# Mutating a nanobody against lumazine-binding protein

The target is a bacterial lumazine-binding protein: MTNDTLDIQRIRQTVQLYFDGMYRSDVEKLKKAFHPSAALMGYFSGNLTRLPLEKWLEMVAARPSPAKNGEEYNMSLVSMDLTETVAVVKVRDYYLGLWFTDYLSLLKIEDTWRIVNKIFHHEPKVKAL

The starting nanobody, numbered sequentially along its chain, is: QVQLVESGGGLVQAGGSLRLSCAASGFTNIPAIYWWYRQAPGKEREWVAAIITNDGYTWYADSVKGRFTISRDNAKNTVYLQMNSLKPEDTAVYYCNVYLFLRGGDVDMYWGQGTQVTVSA

Co-folded model of the target and the binder:
Amino acid sequence: MTNDTLDIQRIRQTVQLYFDGMYRSDVEKLKKAFHPSAALMGYFSGNLTRLPLEKWLEMVAARPSPAKNGEEYNMSLVSMDLTETVAVVKVRDYYLGLWFTDYLSLLKIEDTWRIVNKIFHHEPKVKAL
Amino acid sequence: QVQLVESGGGLVQAGGSLRLSCAASGFTNIPAIYWWYRQAPGKEREWVAAIITNDGYTWYADSVKGRFTISRDNAKNTVYLQMNSLKPEDTAVYYCNVYLFLRGGDVDMYWGQGTQVTVSA
């Protein structure tokens, strides 16, 4: 297996932790997928949202998971751009009734890849007040 | 202090209707998403309907689409859940929840105390 092939496989494993963590509200899987210093930013309801990882994990834990709400699993990797120790992954996920497009920035830390930043967009767009 | 107070619950026969209210206080002019959740005995809480205050966009869980309608009266700072064609499986405590989108990107979340809805066969 080449170094690029192994890195692609490991990035996909981290992204799968992210998907499973989102689908089942599994905070421990999300903690494994993300670097502790990660932050999430995007526009939600037309307003800039800026969440440190720990705050976002609290919000995830406070509400029912897509799985418990009977949602079908709809989470997929769209594209990946990898250079040595850095990567950007575009994903699409259906989460609690809304479609999201996420761009995940990842770093290779030892033998694992960790998400260090998430920016997101949801459909449909909502005009800000 | 932010408060959410649900009302309008009660006992109704299958096929009937109820209208729930969630009266909000303690904030003004803050962009928000309101959610209705429900929790049946022995089950985990689930969301059923949501509304965004900016333009009134709404969306629903599949289990209630076509039967439930969420709406808002901005003047009364109140969100409603109109529940039609009720089924015994709609029996639950219904909770109002709000996400407030603060300046700087922070998000606050508040829950109401809940109102009981019982649908008899």
């Amino acid at each position: 297996m080449t170094n690029d092939t192994l890195d692609i496989q490991r990035i996909r494993q981290t992204v799968q932790l992210y998907f499973d963590g989102m689908y089942r509200s599994d905070v421990e899987k999300l903690k494994k997928a993300f670097h502790p210093s990660a932050a999430l930013m995007g526009y939600f309801s037309g307003n800039l949202t800026r969440l440190p990882l720990e705050k976002w994990l609290e919000m995830v834990a406070a509400r029912p998971s897509p799985a418990k709400n009977g949602e079908e699993y709809n989470m997929s990797l769209v594209s990946m751009d990898l250079t040595e120790t850095v990567a950007v992954v575009k994903v699409r996920d259906y989460y609690l009734g809304l479609w999201f497009t996420d761009y995940l920035s990842l770093l290779k830390i030892e033998d694992t890849w960790r998400i260090v930043n998430k920016i997101f967009h949801h459909e449909p767009k909502v005009k800000a007040l | 202090q932010v408060q959410l107070v649900e009302s309008g619950g009660g006992l109704v026969q299958a096929g009937g209707s109820l209208r729930l209210s969630c009266a909000a206080s303690g904030f003004t002019n803050i962009p928000a998403i309101y959610w209705w959740y429900r929790q049946a005995p022995g089950k985990e809480r689930e969301w059923v309907a949501a509304i965004i205050t900016n333009d009134g966009y709404t969306w629903y869980a599949d289990s209630v689409k076509g039967r439930f309608t969420i709406s808002r009266d901005n003047a009364k700072n109140t969100v409603y859940l109109q529940m039609n064609s009720l089924k015994p499986e709609d029996t639950a405590v219904y909770y109002c929840n709000v996400y407030l989108f603060l300046r700087g990107g922070d998000v606050d979340m508040y829950w109401g105390q809940g109102t009981q809805v019982t649908v008899s066969a």

All structures and outcomes here are computed predictions, with no experimental affinity data behind them.

## CDR1 and CDR2 against the target's loops and strands

The first trial mutates tryptophan 59 to phenylalanine in CDR2, which is expected to reduce affinity. Trp59 hydrogen-bonds to the backbone of the target's Leu96 and rests against its Gly97 and Leu98. Phenylalanine is smaller and lacks the indole NH, so it probably cannot fill both roles, although the mutant's placement is too uncertain to confirm this. The starting design remains the current lead.

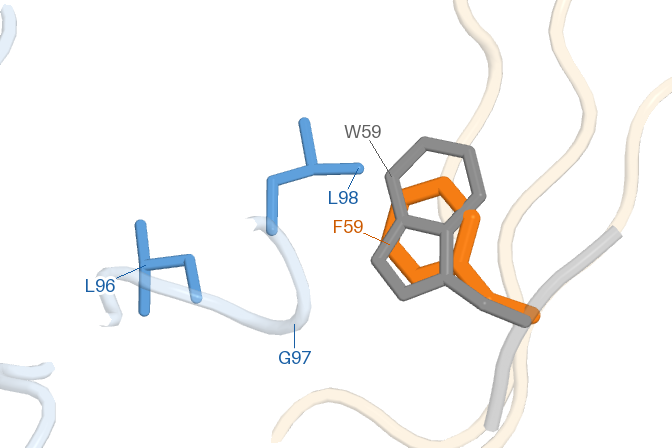
Tryptophan 59 to phenylalanine, with the old side chain in gray, the new one in orange and the target's Leu96, Gly97 and Leu98 in blue. Each close-up shows one of several predicted models, with close polar atoms joined by dashes; the text goes by what most predictions agree on, which may be fewer bonds.

Changing proline 31 to lysine in CDR1 leaves predicted affinity about the same. Pro31 lies against the target's Asn47, which lysine only grazes. The binder's Asn54 also loses its hydrogen bond to the target's Ser45 backbone, but new contacts with the target's Arg63 and Thr49 may compensate. Proline stays.

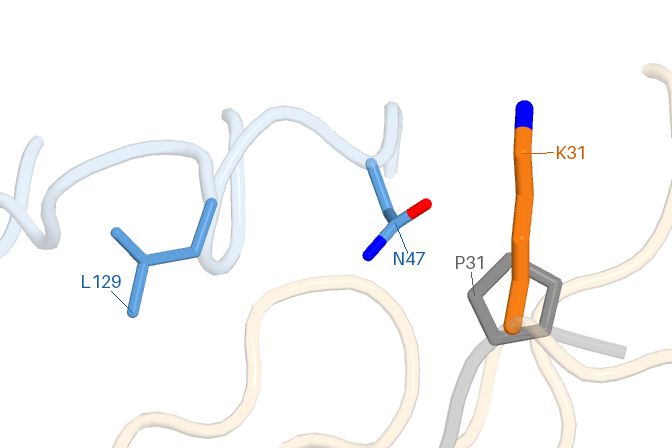
Proline 31 to lysine, with the target's Asn47 and Leu129.

## CDR3 beside the target's Arg50

Mutating glycine 104 to glutamate in CDR3 is predicted to leave the complex about as stable. Glycine hardly reaches the target's Arg50, whereas the mutant makes a backbone hydrogen bond to it. The binder's Asp108 also pairs with the target's Lys55. These additions bring no clear benefit, and the mutation is not kept.

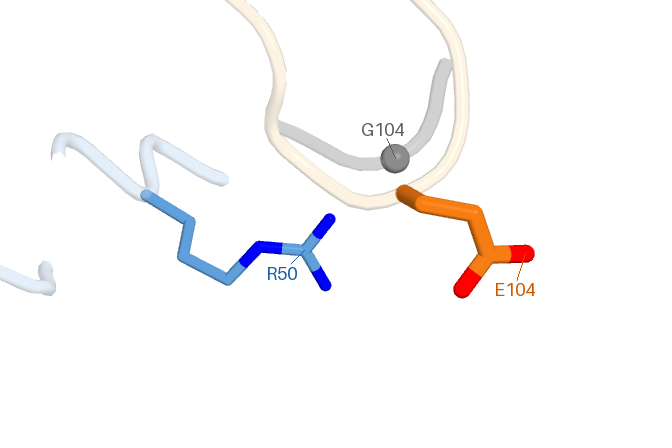
Glycine 104 to glutamate, beside the target's Arg50.

Two residues along, aspartate 106 to glutamate has no appreciable effect on expected affinity. Both acids only brush the target's Arg50, so the longer side chain seems to offer the same charge without a closer fit. Asp106 stays.

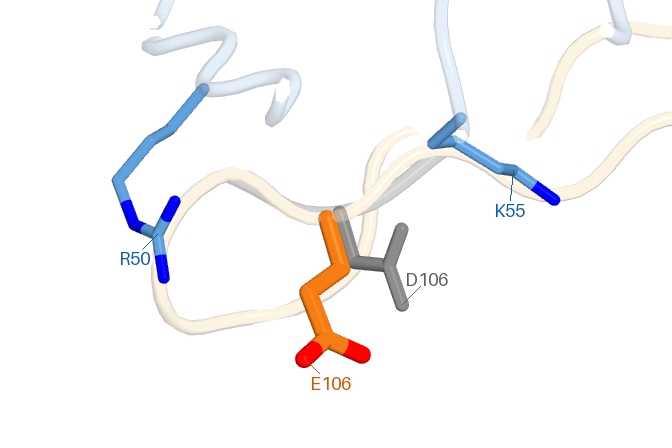
Aspartate 106 to glutamate, with the target's Arg50 and Lys55.

## Around the target's Ser45 and Asn47

Back in CDR1, proline 31 to leucine is predicted to destabilize the complex greatly. The mutant cannot be placed reliably, so the fate of the contact with the target's Asn47 is unknown. Lost proline rigidity alone is an unlikely cause, since lysine is tolerated here. Leucine's branched shape may fit poorly, and it is discarded.

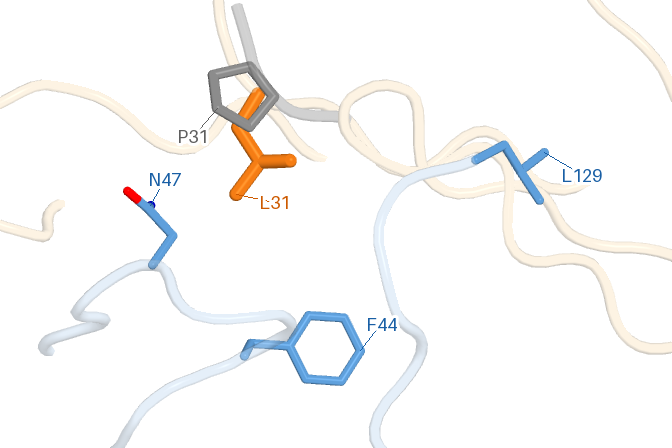
Proline 31 to leucine, with the target's Phe44, Asn47 and Leu129.

Replacing asparagine 54 with isoleucine in CDR2 is expected to reduce affinity. The asparagine amide hydrogen-bonds to the backbone of the target's Ser45. Isoleucine has no polar group to do this and merely skims the target's Val126, Lys127 and Leu129. New contacts elsewhere apparently fail to compensate, and Asn54 stays.

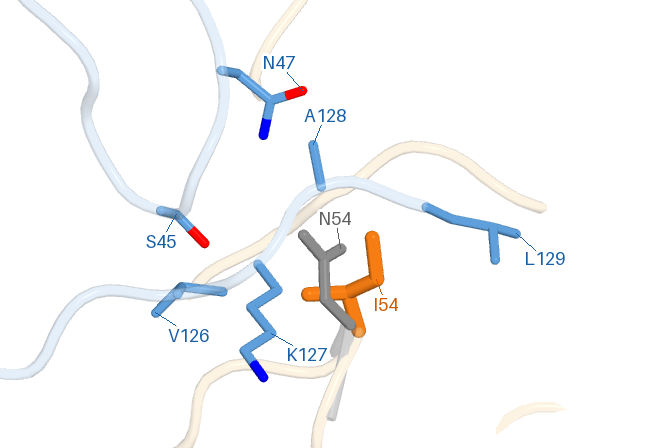
Asparagine 54 to isoleucine, with the target's Ser45, Asn47 and Val126 to Leu129.

## From the target's Met59 to its C-terminal tail

In CDR3, tyrosine 99 to valine is predicted to stabilize the complex. Tyr99 touches the target's Met59 and Arg63 and hydrogen-bonds to the latter, while valine keeps only the Met59 contact. Elsewhere, the binder's Trp35 meets the target's Leu96, its Trp47 hydrogen-bonds to the target's Glu71, and its Asp108 forms a salt bridge with the target's Lys55. Removing the bulky ring may let the surrounding surface settle more closely. The Val99 design becomes the current lead.

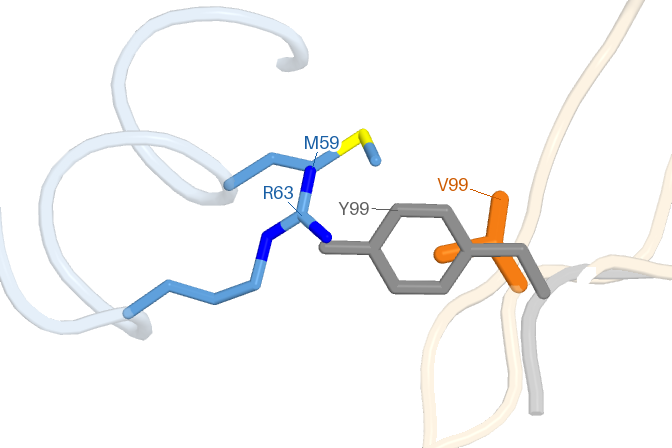
Tyrosine 99 to valine, with the target's Met59 and Arg63.

On this lead, aspartate 55 to tyrosine in CDR2 is expected to reduce affinity. Asp55 hydrogen-bonds to the target's Ser45. Tyrosine bonds to that serine's backbone and lies against both it and the target's Leu129. The added contact does not explain the outcome, though a small, charged residue may suit this polar spot better. Asp55 is retained.

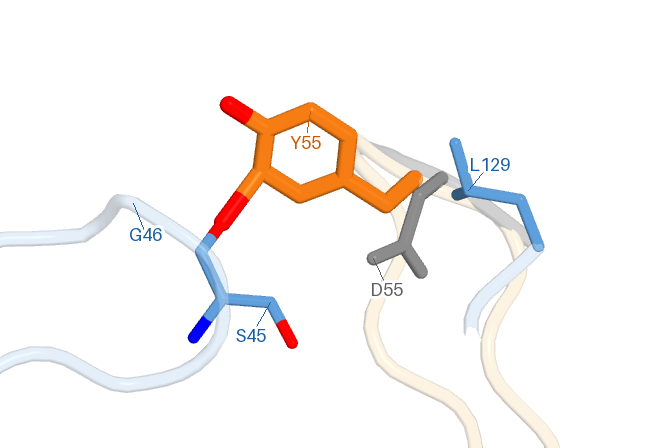
Aspartate 55 to tyrosine, with the target's Ser45, Gly46 and Leu129.

Proline 31 to leucine, now tried alongside Val99, is predicted to destabilize the complex. Leucine keeps proline's contact with the target's Asn47 and adds its Phe44. However, the binder's Asn54 and Phe101 lose their contacts with the target's Asn47, and its Ile52 leaves the target's Ser45. Leucine appears to gain its place at its neighbors' expense, and is again dropped.

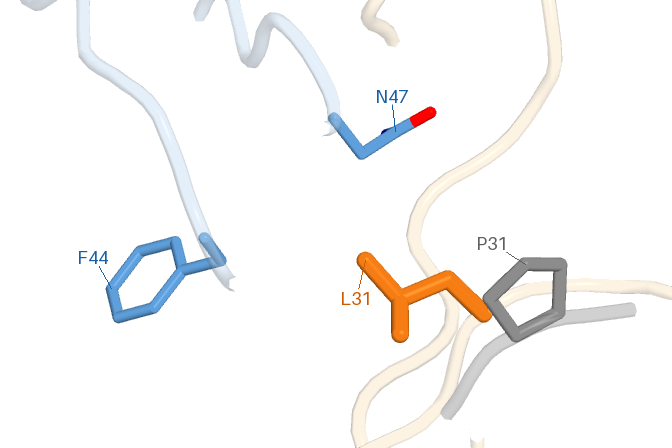
Proline 31 to leucine, with the target's Phe44 and Asn47.

Exchanging tyrosine 57 for methionine in CDR2 makes little difference to expected affinity. In the current lead, Tyr57 rests on the target's Val126, while the flexible methionine lies against its His122 and Pro124. This looks like an even trade, and the lead is unchanged.

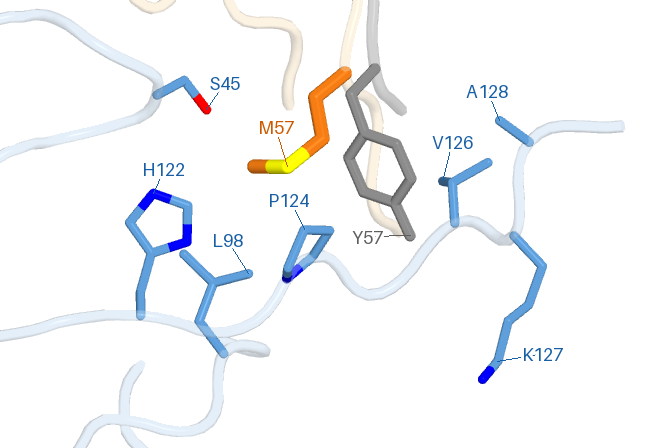
Tyrosine 57 to methionine, with target residues including Leu98, His122, Pro124 and Val126.

## CDR3 along the target's helix

With methionine 109 mutated to phenylalanine in CDR3, predicted stability is essentially unchanged. Met109 contacts the target's Met59 and Arg63, whereas the ring lies along its Lys55, Glu58 and Met59. The carbon portions of these long side chains can support an aromatic ring, but the shift brings no clear gain and is not adopted.

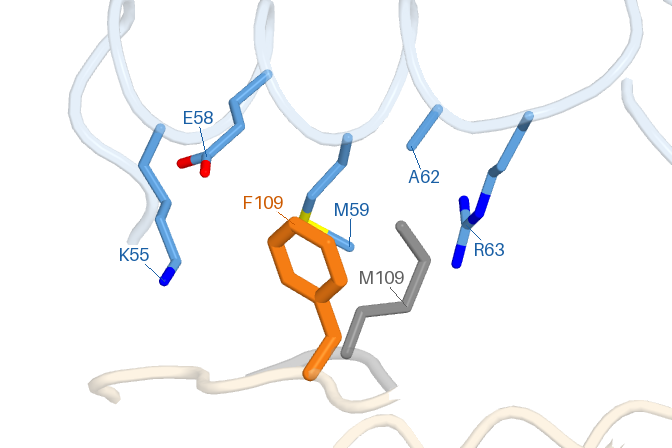
Methionine 109 to phenylalanine, with the target's Lys55, Glu58, Met59, Ala62 and Arg63.

Methionine 109 to asparagine also leaves expected affinity about level. The short, polar side chain makes only glancing contact with the target's Met59. The binder's Val107 loses that residue too, while its Trp47 gains the target's Pro64. Methionine's packing here seems to contribute little, but the current lead stands.

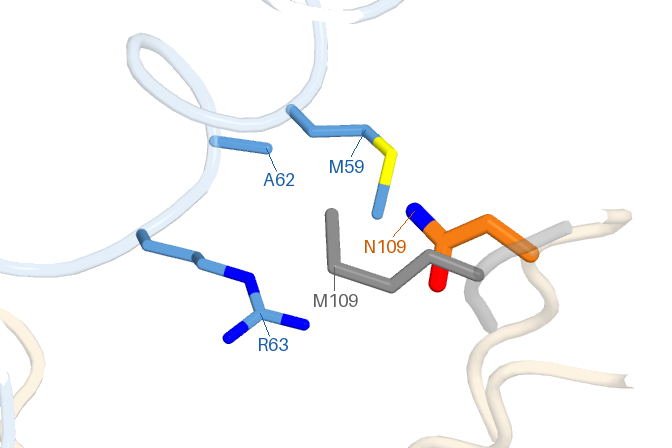
Methionine 109 to asparagine, with the target's Met59, Ala62 and Arg63.

Nearby in CDR3, valine 107 to tyrosine is expected to reduce affinity. Val107 nestles against the target's Leu51 and Met59 and makes a backbone hydrogen bond to its Lys55. Tyrosine touches the same residues, but that bond disappears, as does the salt bridge from the binder's Asp108 to the same lysine. The large ring probably disturbs the loop's alignment, and valine stays.

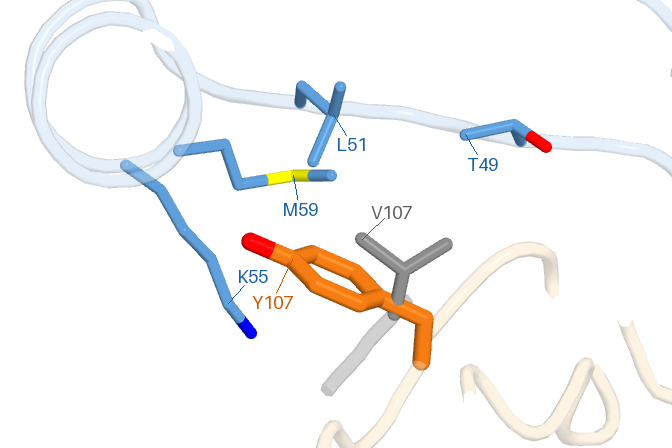
Valine 107 to tyrosine, with the target's Thr49, Leu51, Lys55 and Met59.

## The CDR2 and CDR3 faces

Mutating tyrosine 57 to phenylalanine in CDR2 is expected to enhance affinity. Without its hydroxyl, the ring moves from the target's Val126 onto its Leu98, His122 and Pro124, and the binder's Ile52 gains the target's Phe44. Methionine reaches His122 and Pro124 without benefit, so a flat, nonpolar ring that also reaches Leu98 may be what matters. Phe57 joins Val99 in the current lead.

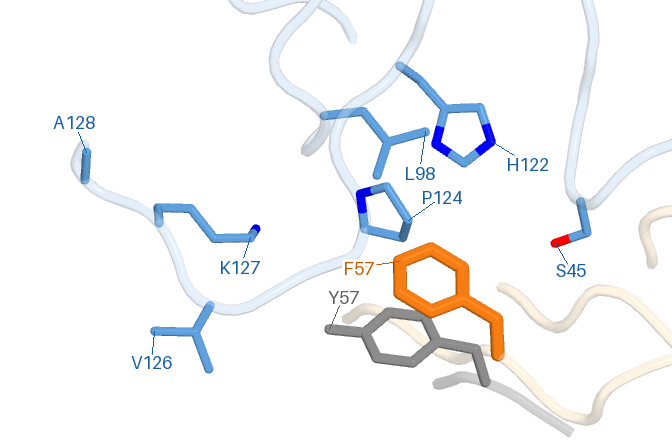
Tyrosine 57 to phenylalanine, with target residues including Leu98, His122, Pro124 and Val126.

In the same loop, asparagine 54 to leucine is predicted to destabilize the complex severely. In this lead, Asn54 hydrogen-bonds to both the target's Ser45 backbone and its Asn47. Leucine is similar in size but makes neither bond and scarcely meets those residues, which points to a need for the amide. The binder's Phe57 also slips off the target's Leu98. The mutation is dropped.

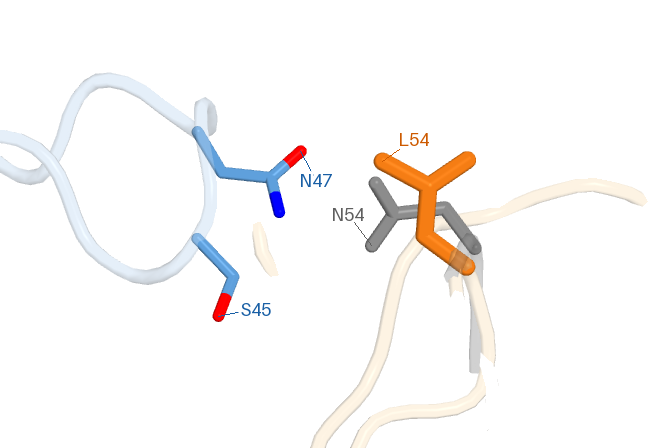
Asparagine 54 to leucine, with the target's Ser45 and Asn47.

For methionine 109 to tryptophan in CDR3, the expectation is enhanced affinity. Met109 now contacts only the target's Met59, while the indole spans its Lys55, Glu58 and Met59. The binder's Trp35 also picks up the target's Arg63. Phenylalanine reaches the same helix residues without a gain, so tryptophan's broader surface may be responsible, though the two are tested on different leads. Trp109 is carried forward.

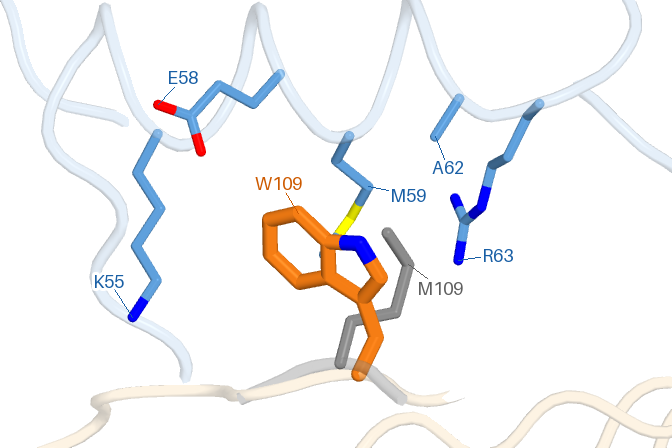
Methionine 109 to tryptophan, with the target's Lys55, Glu58, Met59, Ala62 and Arg63.

Changing asparagine 54 to methionine in CDR2 is expected to reduce affinity sharply. Methionine gives up the hydrogen bonds to the target's Ser45 and Asn47 and lies against its Leu129 instead. The binder's Ile52 loses the target's Phe44, and its Phe57 loses the target's His122. As with isoleucine and leucine, nonpolar contact seems a poor substitute for the amide, so Asn54 stays.

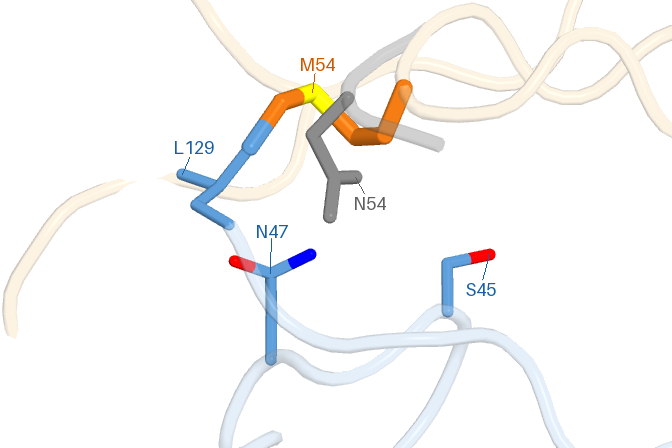
Asparagine 54 to methionine, with the target's Ser45, Asn47 and Leu129.

## What the target wants from a binder

The best design combines tyrosine 57 to phenylalanine, tyrosine 99 to valine and methionine 109 to tryptophan. Its interface is modelled with confidence, and it is predicted to form a far more stable complex than the starting nanobody.

Its sequence is: QVQLVESGGGLVQAGGSLRLSCAASGFTNIPAIYWWYRQAPGKEREWVAAIITNDGFTWYADSVKGRFTISRDNAKNTVYLQMNSLKPEDTAVYYCNVVLFLRGGDVDWYWGQGTQVTVSA

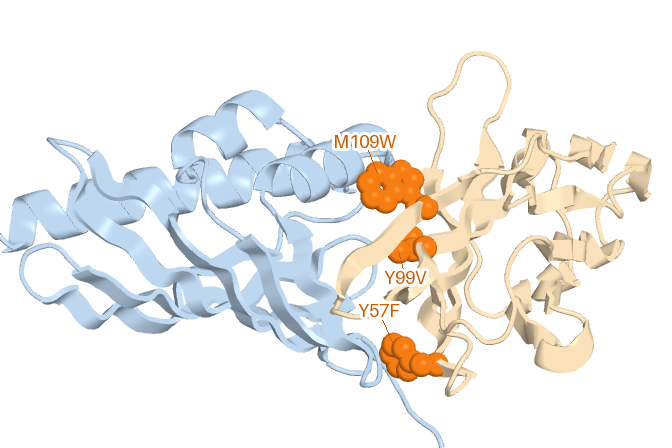
The final complex, with the target in pale blue, the binder in pale orange and the side chains that differ from the start as orange spheres.

In CDR2, the predictions favor small polar residues facing the target's Ser45 and Asn47, namely Asp55 and especially Asn54. Beside these, they favor aromatic rings: Phe57 on the target's Leu98, His122 and Pro124, and Trp59 with its hydrogen bond to the target's Leu96 backbone.

In CDR3, they favor compact valines at 99 and 107 and a broad tryptophan at 109 along the helix bearing the target's Met59. The binder's Asp108 pairs with the target's Lys55, and its framework Glu44 and Trp47 engage the target's Lys68 and Asn69, though none of these is tested by mutation. Glutamate at binder position 104 or 106 is tolerated without predicted benefit.

The predictions argue against hydrophobic residues at binder position 54, leucine at 31, phenylalanine at 59, and tyrosine at 55, 99 or 107. Extra contact appears to help only when the neighboring hydrogen bonds and packing survive it.